The target is GlpE, a bacterial thiosulfate sulfurtransferase. Its site is built largely from loops, bordered by helices and a strand, and offers acidic side chains, exposed backbone and some nonpolar surface. The binder is a 117-residue nanobody, numbered sequentially along its chain. None of these nanobodies has been made or assayed, so every structure and outcome is a prediction.

Target sequence: MSTFKHLSVDQAQQLLQDDNCQIVDIRDQQSYSLNHIEGATHLHNENVAGFVDAADKNAPLIVYCYHGNSSQGAAQYFANQGFAEVYSMDGGFEQWRQLYPSVSDN

Starting nanobody: DVQLVESGGGVVQPGGSLRLSCVASGYTSDIAIMGWYRQAPGKEREKVAHIRRSGRAYYADSAKGRFTISRDESKNTVYLQMNSLRPEDTAAYYCRARLRDPPIPYWGQGTLVTVSS

The predicted pose of the binder on its target:
Amino acid sequence: MSTFKHLSVDQAQQLLQDDNCQIVDIRDQQSYSLNHIEGATHLHNENVAGFVDAADKNAPLIVYCYHGNSSQGAAQYFANQGFAEVYSMDGGFEQWRQLYPSVSDN
Amino acid sequence: DVQLVESGGGVVQPGGSLRLSCVASGYTSDIAIMGWYRQAPGKEREKVAHIRRSGRAYYADSAKGRFTISRDESKNTVYLQMNSLRPEDTAAYYCRARLRDPPIPYWGQGTLVTVSS
Repeated sequence: MSTFKHLSVDQAQQLLQDDNCQIVDIRDQQSYSLNHIEGATHLHNENVAGFVDAADKNAPLIVYCYHGNSSQGAAQYFANQGFAEVYSMDGGFEQWRQLYPSVSDN
Repeated sequence: DVQLVESGGGVVQPGGSLRLSCVASGYTSDIAIMGWYRQAPGKEREKVAHIRRSGRAYYADSAKGRFTISRDESKNTVYLQMNSLRPEDTAAYYCRARLRDPPIPYWGQGTLVTVSS
């Protein structure tokens, strides 16, 4: 039975050095535009189906939110959709931003 | 669709240098990662280097110290400067680009590099 795994902020930073690693931000649009992890896809109700259809389900997928709570449910959803290696990032973006660089849309 | 066009391959003697270029067009979102892979005859394709929009680069052990990846955002072009070339660097070199949204990878058709005396 497919399930997600937990990932610390430090482990996420390391995994993102793999250029196959996919990362999604499930926070609201305003928060994403203001500041997010470099390369993260902003995921919302209008594009989640297209993402599932297009993404490489055999590549690692990191899911993050504000603090690491709602990302667990989203990560389980992706595991149920056939993603073989899905992570929820503990501490979310709020912990990431204290330790590592981030970018904005402007 | 995204199209990637490589150039700069050729025949060079051991110890020589080549500079590969890859120009991207047709992308619908920013290109999160650009990079180079290679495949020698009878071997699996392997990563050589990649570079993010920020300029943060990663190199395979075989490339460190001899190859430099760089990226020109104004032209959406990635370069691979290859110095101190060895016969074992002989391969088809492929450009790879991955969009941010959705995170789809695209590949070029490849450019051949031959290192022989």

At the outset, the nanobody surrounds target D19 with I33, Y37, K47, H50, R96 and R98. Its CDR2 loop meets target L16 and E38, while the rest of CDR3 runs past target Y32, G39 to T41, Q22, F51 and A54. Replacements always refer to the nanobody, and the starting design is the first running best.

## Design 1: CDR2 and the base of CDR3

S54I/Y58N/R96I is expected to be a much weaker binder. In the running best, S54 hydrogen bonds to target E38, and R96 forms a salt bridge with target D19 and hydrogen bonds to its backbone and to N20. Y58 has no steady contact. Isoleucine has neither hydroxyl nor charge, which probably costs polar bonds at both acids. The variant has no reliable placement on the target.

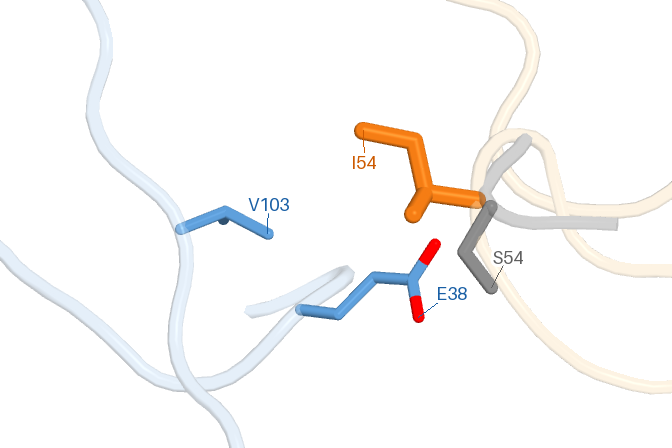
S54I near target E38 and V103, laid onto the earlier pose, with the old side chain gray, the new one orange and target residues blue. Throughout, dashed lines are the polar contacts of just the one model drawn; the description keeps to bonds found in a majority of the models.

## Design 2: Positions 52, 100 and 101

With R52H/R100D/D101H, the modelled interface deteriorates sharply. R52 normally hydrogen bonds to the backbone of target L16 and lies against E38. R100 bonds to target Y32 and T41 and covers G39 and A40, while D101 rests on T41. Aspartate at 100 shortens the side chain and reverses its charge near an acidic surface. That is a plausible cause, but the binding mode becomes uncertain and the replacements cannot be separated.

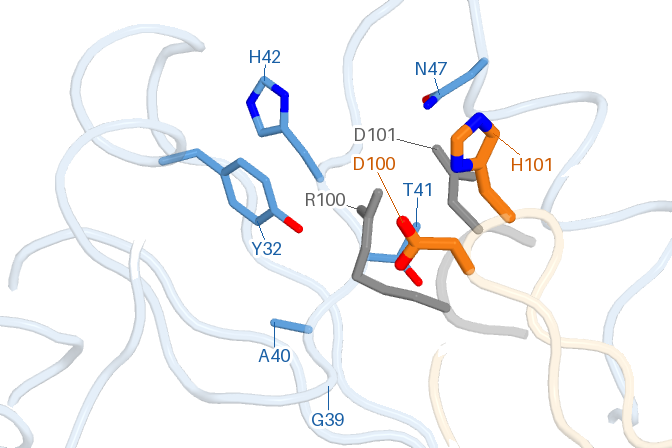
R100D and D101H with target Y32, G39 to H42 and N47.

## Design 3: Beside target D19

I33V/H50K is expected to bind far more weakly. Both original residues, I33 in CDR1 and H50 in CDR2, press against target D19. A lysine might seem a natural partner for this acid, yet no dependable complex emerges. Close fit may matter more here than extra charge, since K47 and R96 already supply it.

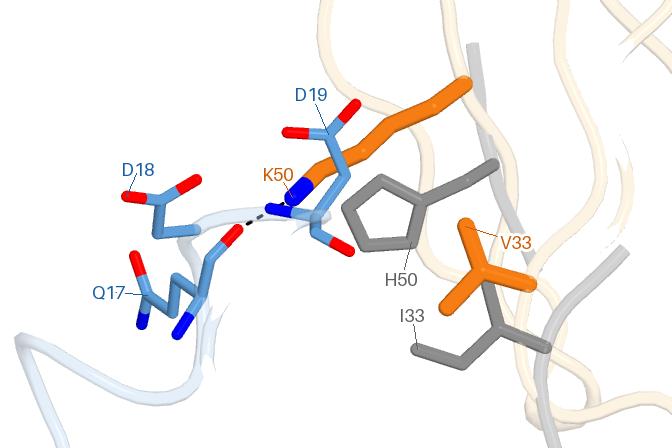
H50K and I33V beside target Q17, D18 and D19.

## Design 4: Positions 58 and 100

The modelled interface deteriorates severely with Y58N/R100I, and the nanobody's position is left unresolved. Isoleucine cannot reproduce the hydrogen bond from the R100 side chain to target Y32, and has less reach across G39 and A40. Because Y58 makes no steady contact, position 100 is the more obvious suspect, though an indirect role for the tyrosine remains possible.

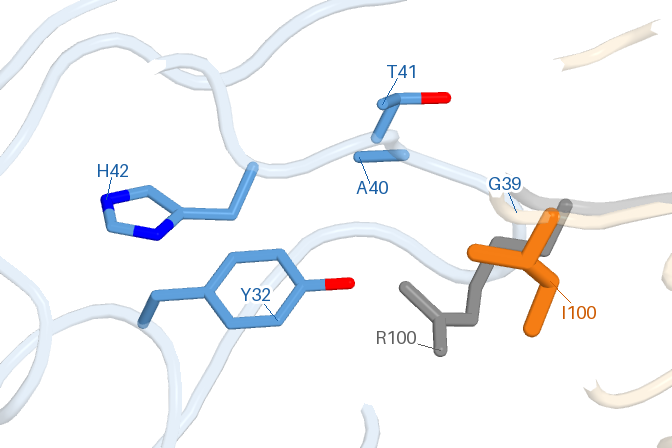
R100I with target Y32 and G39 to H42.

## Design 5: The edge of the interface

A32I/R53D gives what is expected to be a much weaker binder, with no well-defined complex. Nanobody A32 only grazes target G39, and R53 only grazes E38, so lost contacts explain little. Aspartate may be repelled by E38, or the bulkier isoleucine may crowd the neighbouring loop.

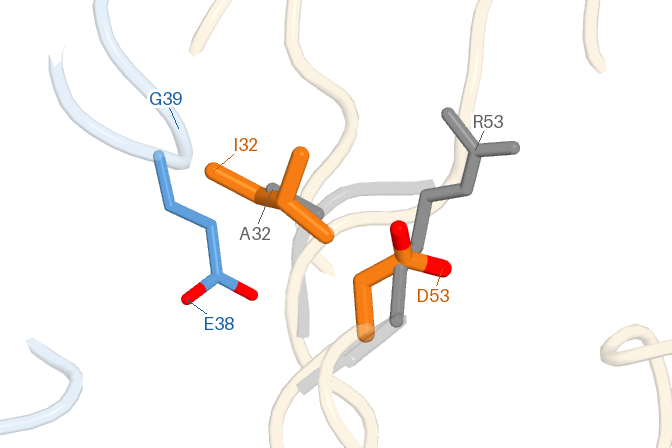
R53D and A32I near target E38 and G39.

## Design 6: Positions 33, 96 and 101

Under I33V/R96K/D101N, the modelled interface deteriorates. V33 still sits against target D19, and N101 against T41. K96 keeps the salt bridge with D19 and the hydrogen bond to N20, but loses the bond to the D19 backbone. Arginine's broad guanidinium group can serve more acceptors than lysine's compact amine, which may explain the decline, although the other replacements could contribute.

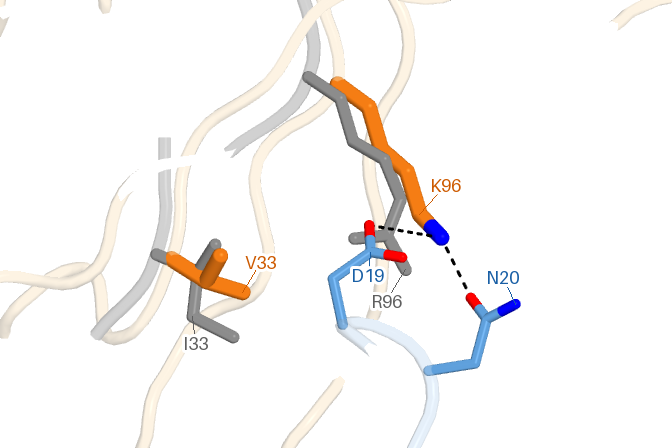
R96K and I33V with target D19 and N20.

## Design 7: Along CDR2

R53Y/S54T/Y58V is expected to be a far weaker binder. Of the original residues, only S54 engages the target firmly, bonding to E38 through both backbone and side chain. Threonine retains the hydroxyl, but its added methyl group could disturb that geometry, as could a ring at 53. The variant does not settle into a trustworthy pose, so the cause stays open.

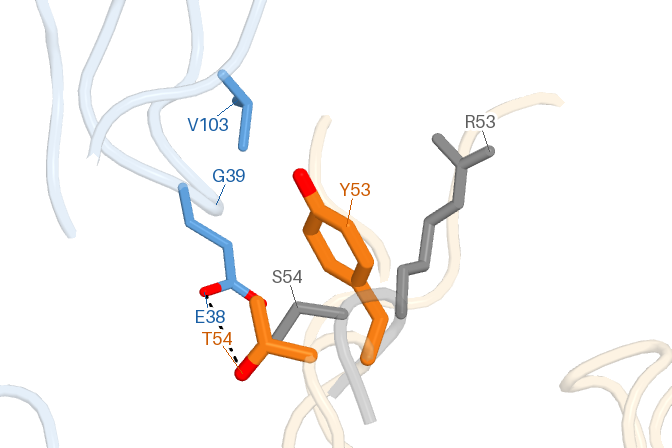
S54T and R53Y near target E38, G39 and V103.

## Design 8: Positions 52, 53 and 98

R52S/R53F/R98P makes the modelled interface deteriorate greatly, leaving the docking uncertain. R98 donates hydrogen bonds to the backbone of target D19 and C21. Proline has no donor and also constrains the CDR3 backbone. Serine is probably too short to reach target L16 as R52 does, and phenylalanine removes a positive charge from the vicinity of E38.

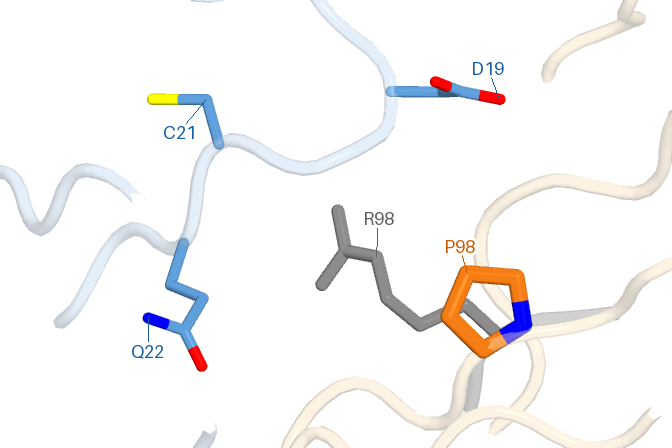
R98P laid onto the earlier pose, beside target D19, C21 and Q22.

## Design 9: Positions 56 and 58

For R56K/Y58S, the expectation is a much weaker binder, with no convincing orientation on the target. R56 forms a salt bridge with target E38, which lysine could in principle preserve, and Y58 has no lasting contact. The contacts therefore do not account for so large a loss. Arginine's shape may matter, or the tyrosine may support CDR2.

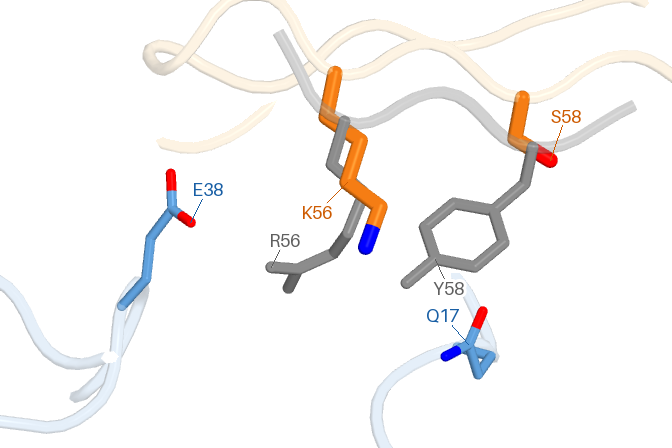
R56K and Y58S with target Q17 and E38.

## Design 10: Positions 50, 98 and 103

H50Q/R98Y/P103S causes a large deterioration of the modelled interface, and no clear binding mode remains. These positions place H50 against target D19, R98 on the backbone of D19 and C21, and P103 against Q22 and F51. Tyrosine is unlikely to match arginine's spread of hydrogen bonds, while serine gives up proline's rigidity and nonpolar surface.

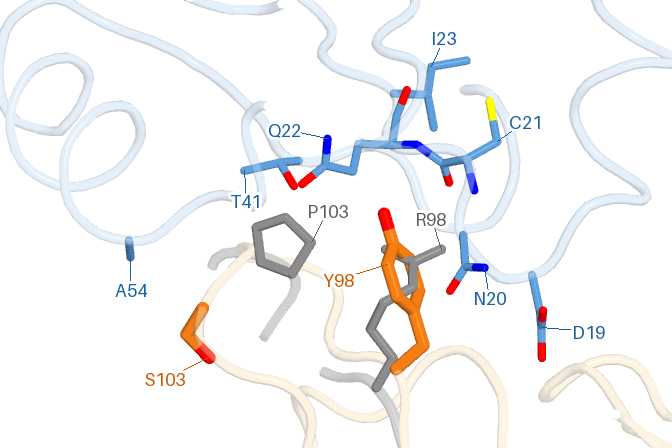
R98Y and P103S laid onto the earlier pose, near target D19 to I23, T41 and A54.

## Design 11: Positions 52 and 101

R52Y/D101S is expected to be a stronger binder. Y52 preserves the hydrogen bond to the backbone of target L16 and the packing on E38, so this role does not require a charge. S101 merely brushes target T41 and N47. Elsewhere, nanobody K47 gains a hydrogen bond to the backbone of target Q17, and R100 loses its packing on G39. Removing a negative charge near an acidic target may help, but neither replacement is tested alone. Both are carried into the new running best.

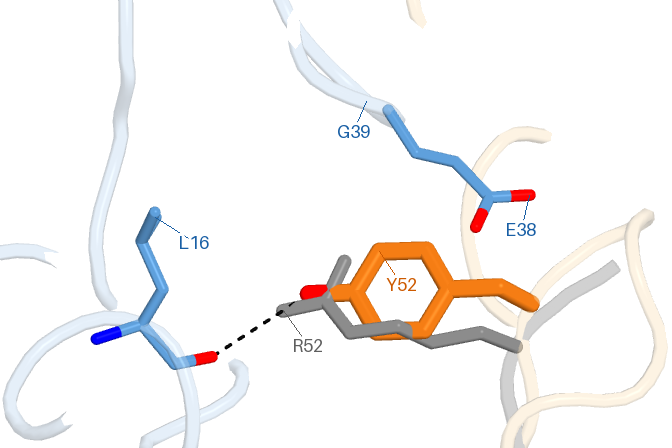
R52Y with target L16, E38 and G39.

## Design 12: Positions 54, 98 and 101

Adding S54T/R98S/S101R makes the modelled interface deteriorate drastically, with no secure placement. In the running best, R98 bonds to the backbone of target D19, N20 and C21, a span serine cannot cover. An arginine at 101, where serine only skims the target, evidently does not make up the loss. Threonine may also disturb the bonding from position 54 to target E38.

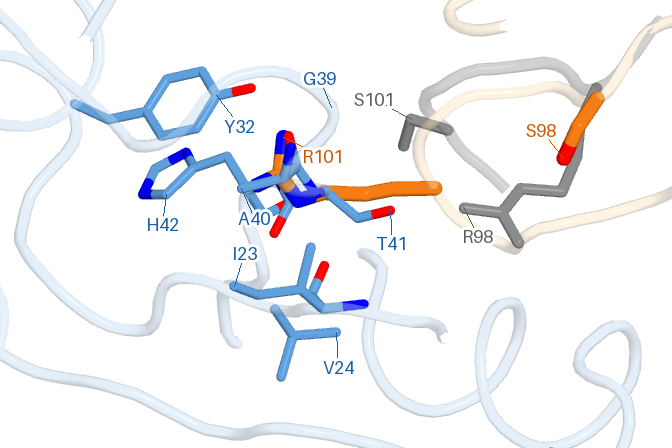
R98S and S101R laid onto the earlier pose, near target I23, V24, Y32 and G39 to H42.

## Design 13: Within CDR3

A far weaker binder is expected from R98A/R100F/P103V, whose position on the target is ill defined. Alanine and phenylalanine cannot donate the side-chain hydrogen bonds that R98 makes to the target's D19 to C21 backbone and R100 makes to Y32. Valine remains nonpolar where P103 meets target F51, but may change the loop's shape. Nonpolar surface seems a poor substitute for these polar contacts.

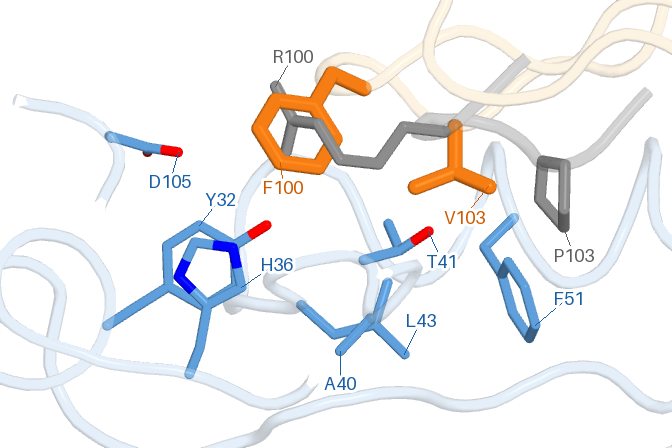
R100F and P103V with target Y32, H36, T41, F51 and D105.

## Design 14: Positions 56 and 101

With R56E/S101P, the modelled interface deteriorates heavily and the pose is in doubt. Nanobody R56 pairs with target E38 and also lies against the target's P101. Glutamate would turn that attraction into repulsion. The nanobody's S101 has little contact to lose, though proline could bend CDR3 unfavorably.

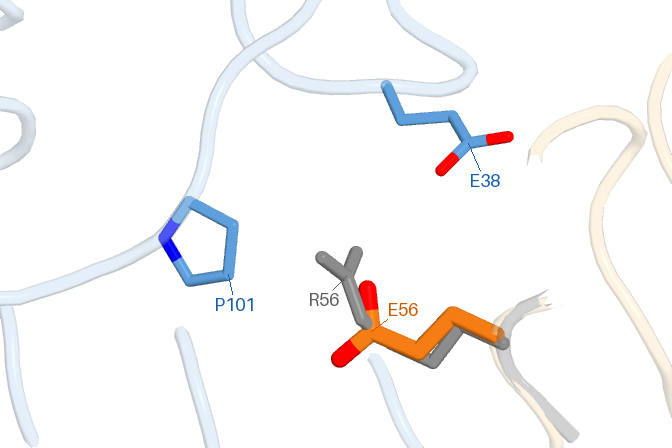
R56E beside target E38 and P101.

## Design 15: Positions 32, 52 and 99

A32D/Y52R/L99S is expected to bind more strongly. The restored R52 contacts target L16 and E38 just as tyrosine does. Position 99 has no steady contact before or after, and D32 exchanges a glancing touch on target G39 for a like charge close to E38, which should be unfavorable.

The visible gains lie elsewhere: nanobody R100 now packs on target G39 and A40, and P102 on F51. CDR3 may be seated better, but no single replacement can be credited. This becomes the running best, with S101 retained.

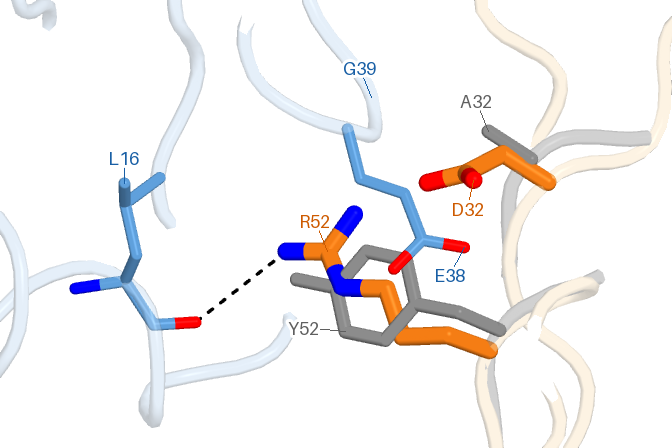
Y52R and A32D with target L16, E38 and G39.

## Design 16: Positions 32, 50 and 102

D32Q/H50Y/P102V is expected to be a much weaker binder and yields no credible complex. Glutamine removes the like charge near target E38, but any benefit is outweighed. Tyrosine may be too large for the space H50 fills beside target D19, and valine may loosen the turn that holds P102 against target F51 and A54.

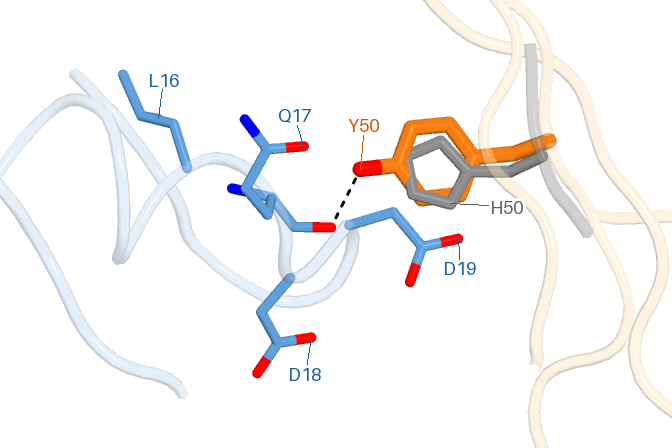
H50Y near target L16 to D19.

## The overall best and what the target wants

Design 15 is the overall best. It differs from the start by A32D/L99S/D101S and is expected to be a much stronger binder, with a confidently modelled interface. In this complex, nanobody Y58 also packs on target Q17, and R100 forms a salt bridge with target D105.

Final nanobody: DVQLVESGGGVVQPGGSLRLSCVASGYTSDIDIMGWYRQAPGKEREKVAHIRRSGRAYYADSAKGRFTISRDESKNTVYLQMNSLRPEDTAAYYCRARSRSPPIPYWGQGTLVTVSS

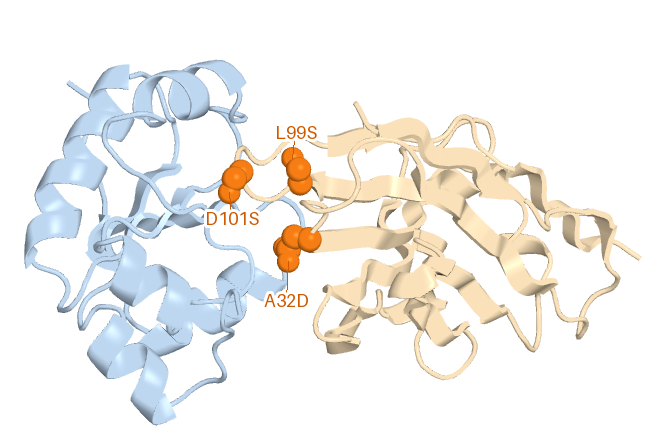
The whole final complex, with the target pale blue, the nanobody pale orange and the side chains that differ from the start as orange spheres.

The predictions favor keeping long, positively charged hydrogen-bond donors in CDR3: R96 for target D19 and N20, R98 for the backbone from D19 to C21, and R100 for Y32 and D105. Around target D19, they favor the close fit of I33 and H50, with a hydrogen bond from Y37. Target E38 is served by the small hydroxyl side chain of S54 and the charge of R56. Position 52 appears to need a donor that reaches the L16 backbone, whether arginine or tyrosine. Nanobody P102, P103 and I104 supply nonpolar packing around target F51 and A54, and Y58 is worth keeping beside Q17.

The room for change seems to lie at positions 32, 99 and 101, which make little direct contact, and serine at 101 appears in both improved designs. The predictions argue against nonpolar or short residues in place of the CDR3 arginines, acids at 56 or 100, and assuming that lysine can stand in for arginine. Because every design changes several residues, these preferences are inferences from combinations.